User: The target is a DUF305 domain-containing protein.

Target sequence: MLIKKTTLAAVMTVLVASPVVAQSSMEHSGHMQGSMADHMDVMQTMMHSMDHLPSTGNADADFLLMMIPHHQSAIDMAKVELEQGEDPETREMAEKIISAQQDEITGMKAMLDRLGFEAPE

Starting minibinder: DDDDEEERIFRRMMERFARAILNGDDADEIRELLREIMQFIANSDNGERYLMVFYEFLFVAMMLRRMLRRRRRRS

This is the structural model for those sequences.
Amino acid sequence: MLIKKTTLAAVMTVLVASPVVAQSSMEHSGHMQGSMADHMDVMQTMMHSMDHLPSTGNADADFLLMMIPHHQSAIDMAKVELEQGEDPETREMAEKIISAQQDEITGMKAMLDRLGFEAPE
Amino acid sequence: DDDDEEERIFRRMMERFARAILNGDDADEIRELLREIMQFIANSDNGERYLMVFYEFLFVAMMLRRMLRRRRRRS
Repeated sequence: MLIKKTTLAAVMTVLVASPVVAQSSMEHSGHMQGSMADHMDVMQTMMHSMDHLPSTGNADADFLLMMIPHHQSAIDMAKVELEQGEDPETREMAEKIISAQQDEITGMKAMLDRLGFEAPE
Repeated sequence: DDDDEEERIFRRMMERFARAILNGDDADEIRELLREIMQFIANSDNGERYLMVFYEFLFVAMMLRRMLRRRRRRS
């Protein structure tokens, strides 16, 4: 009797604990939430960066200071695509976006330097 | 129709978010609104489009907040 009860309890524990089944359902929903959570992190990073920018009183510098975190958010969004996207052409476009936006950030940082302002990291 | 109602809900969420940003609401309240909007997007068949709109809307809202804060310091 003890052996049968132990075996049945082990089987019932596995079935009742169905953490695999519940976890699979949560993983399906969590996959969608995880994708959106990544985008939420991108958006919060952009908000934080913009909130901590110095106010220079120079219209050109203020424009460049705002555009840099905006460009970085586009890069970060493209990286989320690369983590989840399966279509080769879409993935290739995401890589081109990253490269082009990075080049523009580099140029905007050089413009800030020429104008005598410190670029954000 | 259902798509029209969904877009009205999204527009109202954008208005709430913009007000929170521009009024300088608490960071935790803004984070909760952000989470609510992202969940709406995740549950929509039109979510990709709403996501792209929300990214640009957020940028504009932050830019306006910065400009309004500069105006207040000048007065």

All structures and binding outcomes here are model predictions, not measurements.

What does the binder edit R66F do?

Reply: Arg66, in binder helix 3, forms a salt bridge with target Asp62, hydrogen-bonds to the backbone of Leu53 and Pro54, and touches Met66. The edit is predicted to boost binding, so this variant becomes the parent sequence. Phe66 lies against target Leu53, Ser55, Asp62 and Met66, while binder Arg69 gains hydrogen bonds to the target backbone. This partly nonpolar patch seems to suit a ring.

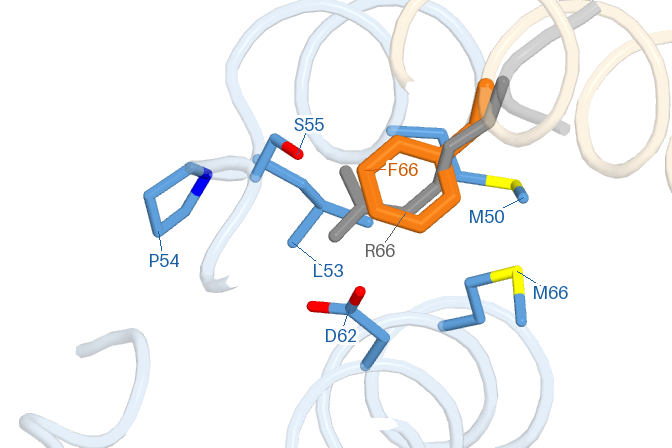
R66F beside target Leu53, Asp62 and Met66, with the old side chain gray, the new one orange and target residues blue. The close-ups each come from a single predicted structure, whose polar contacts are dashed; only those that persist from model to model count as bonds in the text.

User: What about R35F+M38E?

Reply: In helix 2, Arg35 touches target Met40, and Met38 sits among target Met36, Met40 and Met43. The variant is expected to be a far weaker binder. No reliable complex is predicted. A charge among methionines is probably costly, though Phe35 may contribute.

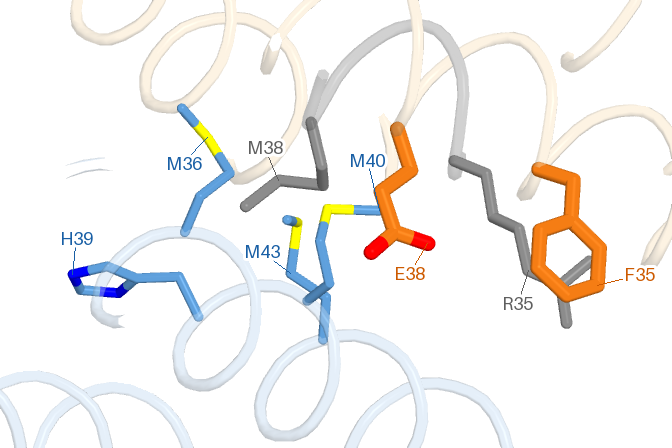
R35F+M38E with target Met36, Met40 and Met43.

User: And D45T?

Reply: Asp45, in a binder loop, only grazes target His28. Predicted binding is essentially unchanged, and the parent sequence stays. Thr45 makes no lasting contact, suggesting a peripheral position.

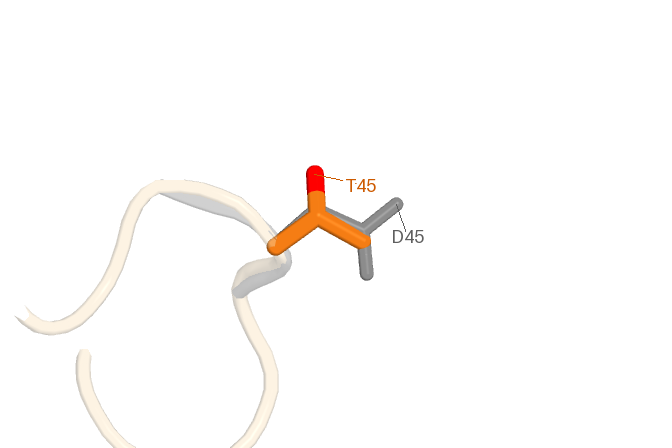
D45T, with no target residue near enough to draw.

User: How does E7H+M38Q fare?

Reply: Glu7 in helix 1 brushes target Ser18, while Met38 contacts the target's methionine cluster. The pair is predicted to diminish binding sharply, and the binder cannot be placed with confidence. Glutamine is neutral, so losing the nonpolar side chain may matter more than adding charge, although neither variant changes position 38 alone.

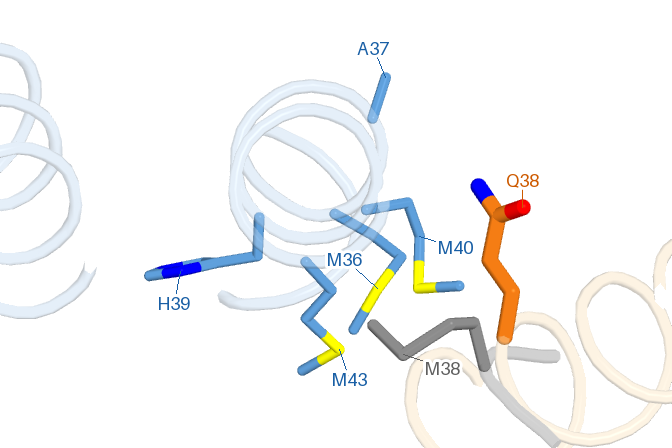
M38Q amid target Met36, Met40 and Met43.

User: What happens with N43D+F59P?

Reply: Asn43 in helix 2 hydrogen-bonds to target Gln33, and Phe59 in helix 3 rests on target Met46, Met50 and His70. This variant is far inferior by the score. Asp43 has no stable partner, and Pro59 no longer reaches target Met50. Proline also lacks a backbone amide hydrogen, so it may destabilize the helix.

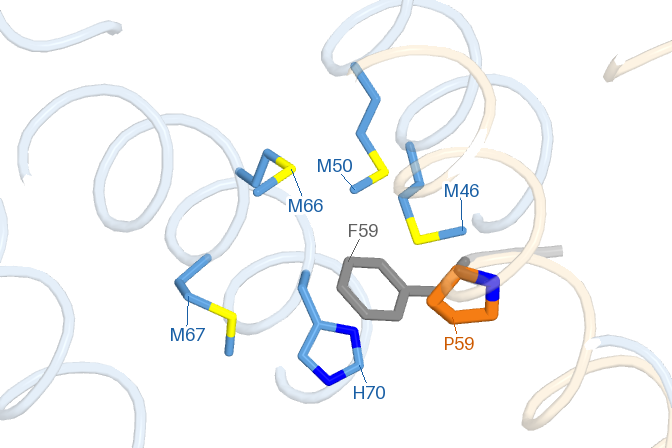
F59P facing target Met46, Met50 and His70.

User: And F66I+R70Q?

Reply: Phe66 covers the patch around target Leu53, and Arg70, a helical turn along, pairs with target Asp62. By the score, the variant is level with the parent sequence, which stays. Ile66 touches target Met50 instead, and Gln70 meets target Ser55. The edits could each be neutral or could offset one another.

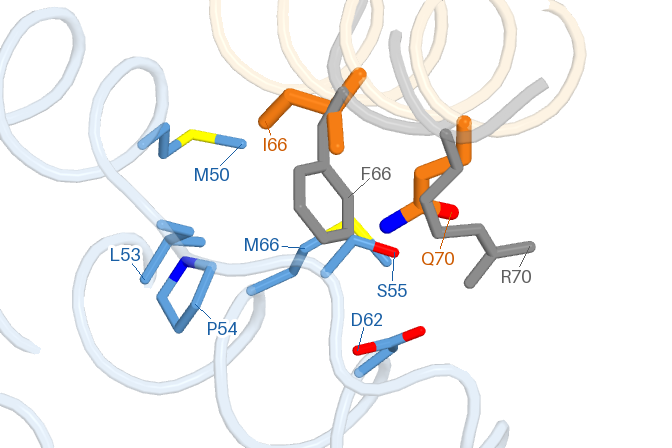
F66I+R70Q near target Met50, Ser55 and Asp62.

User: What does F54M+F66Y do?

Reply: Phe54 in helix 3 leans on target Met43, and Phe66 on the Leu53 patch. Binding is expected to be about the same, so neither edit is kept. Met54 still touches target Met43, while Tyr66 adds hydrogen bonds to target Asp62 and the Pro54 backbone. Losing the ring at 54 might mask a benefit from those bonds.

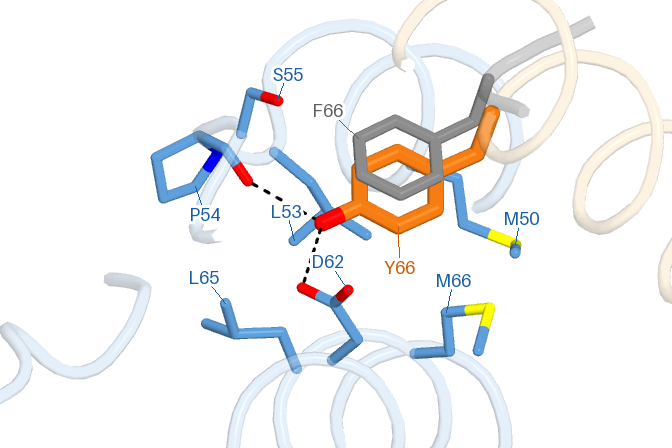
F66Y with target Leu53, Pro54, Asp62 and Met66.

User: How about F59W+M62F?

Reply: In helix 3, Phe59 contacts target Met46, Met50 and His70, and Met62 contacts target Met47, Met50 and Asp51. The edits are predicted to diminish binding greatly. Yet both positions keep their partners, and Trp59 adds target Met67 and a hydrogen bond to the target's Met66 backbone. The contacts do not explain the result; crowding is one possibility.

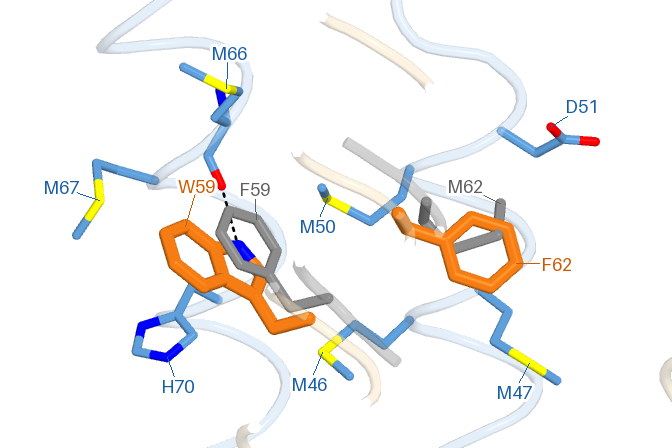
F59W+M62F against target Met46, Met47, Met50 and His70.

User: And L58V+R70Q?

Reply: Leu58 in helix 3 touches target Met43, Met46 and Met47, and Arg70 forms its salt bridge with target Asp62. This variant is expected to be a stronger binder and becomes the parent sequence. Val58 retains target Met46 and Met47, and Gln70 hydrogen-bonds to target Ser55. The smaller valine may fit more comfortably, or the new bond may help; neither edit appears alone.

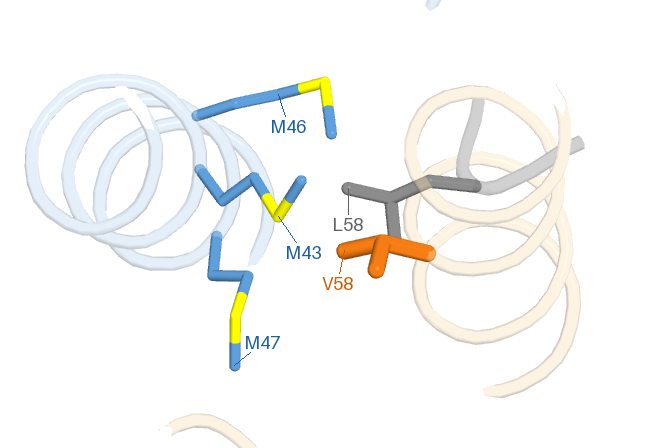
L58V beside target Met43, Met46 and Met47.

User: What comes of N43Y+F66D?

Reply: Asn43 bonds to target Gln33, and Phe66 lies on target Leu53, Asp62 and Met66. A much weaker binder is expected. Tyr43 touches Gln33 without the hydrogen bond, and Asp66 merely skims target Met50. Aspartate probably leaves the nonpolar patch uncovered and may be repelled by target Asp62.

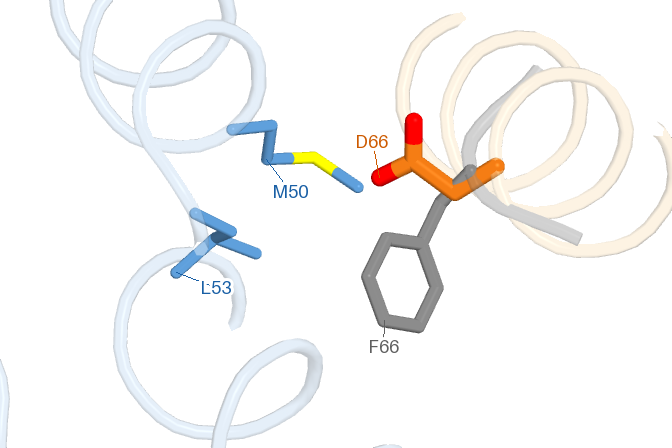
F66D with target Met50 and Leu53.

User: What about N43H+E48T?

Reply: Asn43 has its bond to target Gln33, and Glu48 in helix 3 touches target Met32. The variant is inferior by the score. His43 hardly reaches Gln33, while Thr48 hydrogen-bonds to the backbone of target His28. That new bond apparently does not repay what is lost.

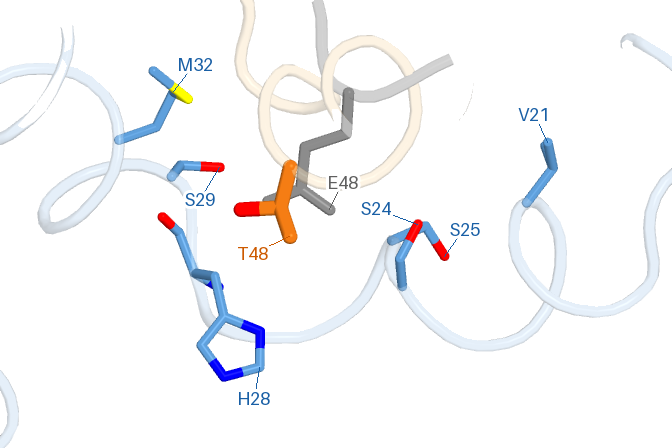
E48T near target His28 and Met32.

User: And R49E+F66Y?

Reply: Arg49 in helix 3 has no consistent target contact, and Phe66 sits on target Leu53, Asp62 and Met66. Superior by the score, this variant becomes the parent sequence. Tyr66 keeps those partners and hydrogen-bonds to target Asp62 and the Pro54 backbone, while Glu49 remains unengaged. The binder shifts, giving up contacts with target Met32 and Gln33. Tyrosine's bonds plausibly help, but it brings no gain alongside F54M, so Glu49 or the changed parent sequence may matter too.

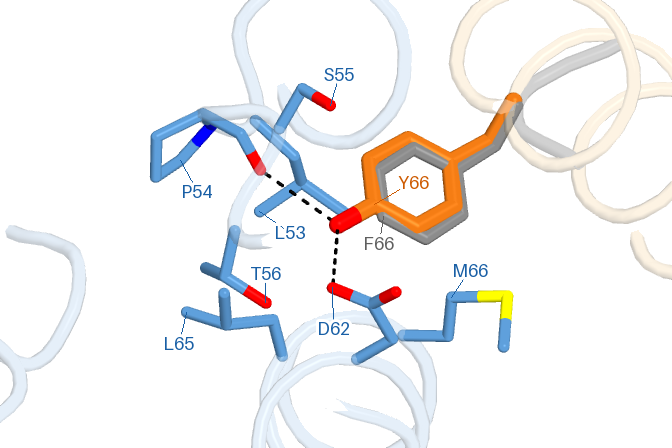
F66Y among target Leu53, Pro54, Asp62 and Met66.

User: What does L34E+E56L do?

Reply: Leu34 in helix 2 contacts target Met40 and Gln44, and Glu56 in helix 3 hydrogen-bonds to target His70. Together the edits are predicted to diminish binding severely. Glu34 bonds to Gln44 but leaves Met40, and Leu56 loses His70. The binder moves, and its Met38 loses target Met43. Each edit likely mismatches its surroundings, one putting charge beside methionine, the other removing a polar partner.

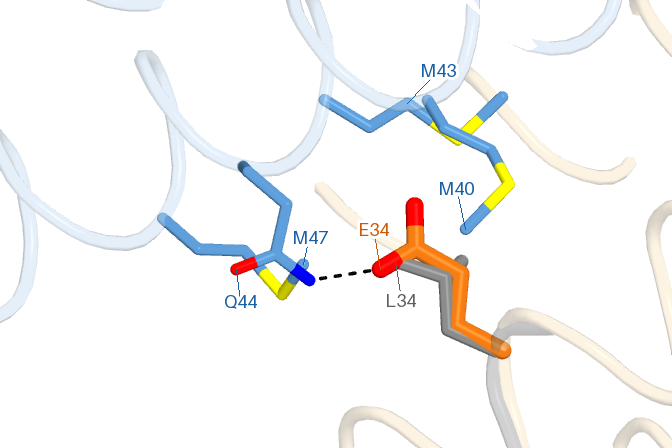
L34E beside target Met40 and Gln44.

User: How does L34F+F54Y fare?

Reply: Leu34 touches target Met40 and Gln44, and Phe54 touches target Met43. The result is far inferior by the score. Phe34 additionally reaches target Met43 and Met47, and Tyr54 stays on Met43. However, the pose changes: binder Phe17 loses target Met47, and binder Tyr55 loses its hydrogen bond to target His39. Extra bulk may displace these neighbors.

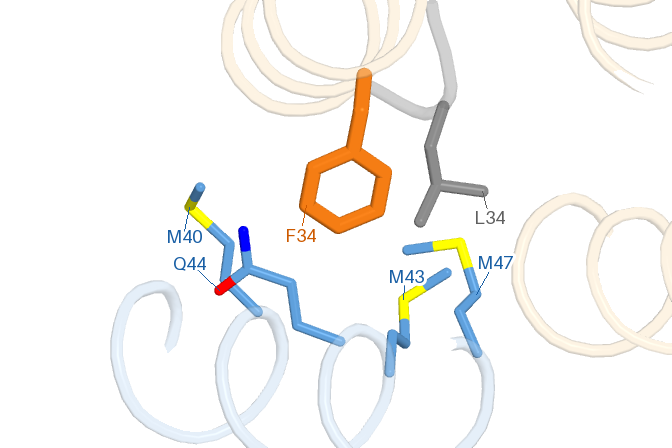
L34F with target Met40, Met43, Gln44 and Met47.

User: And I21V+R31E?

Reply: Ile21 in helix 1 grazes target Met47, and Arg31 in helix 2 grazes target Met40 and Gln44. Predicted binding holds steady, and the parent sequence is retained. The new side chains make equally faint contact, which may be why even a charge reversal is tolerated.

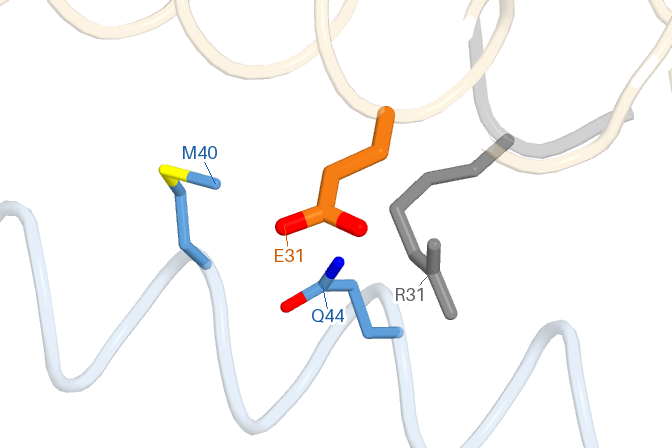
R31E near target Met40 and Gln44.

User: What about Q39Y+R65F?

Reply: Gln39 in helix 2 has no regular target partner, while Arg65 in helix 3 forms a salt bridge with target Asp51. This is expected to be a much weaker binder. In a shifted pose, Tyr39 brushes target His28 and Phe65 meets target Leu8. Losing the salt bridge is a plausible cause, though the edits are not separated.

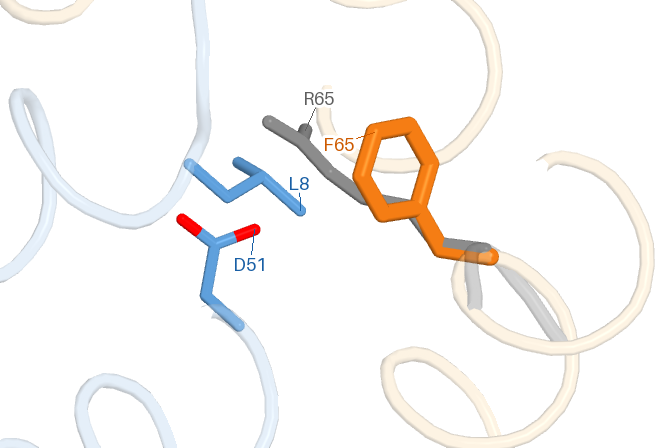
R65F with target Leu8 and Asp51.

User: Which design is best overall, and what does this target want?

Reply: The best carries R49E+L58V+R66Y+R70Q. It has a confidently modelled interface and is expected to be a far stronger binder than the starting design.

Its sequence: DDDDEEERIFRRMMERFARAILNGDDADEIRELLREIMQFIANSDNGEEYLMVFYEFVFVAMMLRYMLRQRRRRS

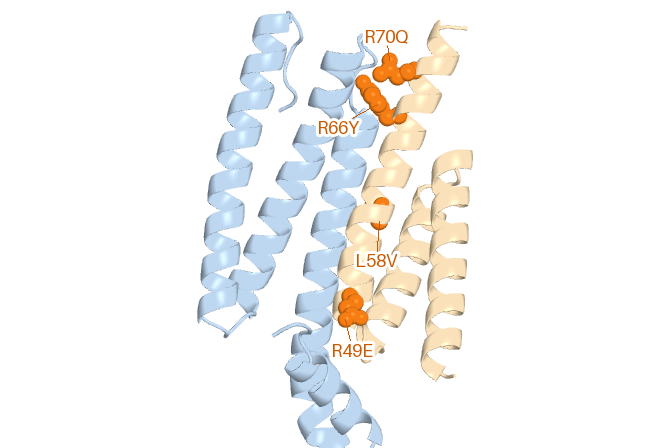
The final complex, with the target pale blue, the binder pale orange and side chains that differ from the start as orange spheres.

The predictions favor a nonpolar face against the target's methionine-rich helices, built from binder Leu34 and Met38 in helix 2 and Phe54, Tyr55, Val58, Phe59 and Met62 in helix 3. At binder position 66 they favor an aromatic ring, with tyrosine also able to bond to target Asp62 and Pro54. Polar partners border this face: binder Glu56 for target His70, binder Arg65 and Arg69 for target Asp51, and binder Gln70 for target Ser55.

The warnings come from paired edits, so individual blame is uncertain. On the binder, the predictions disfavor polar residues at 38, acids at 34 or 66, proline at 59, extra bulk at 34, 59 and 62, and nonpolar replacements at 56 or 65. They appear to reward side chains that fit over those that simply touch more of the target.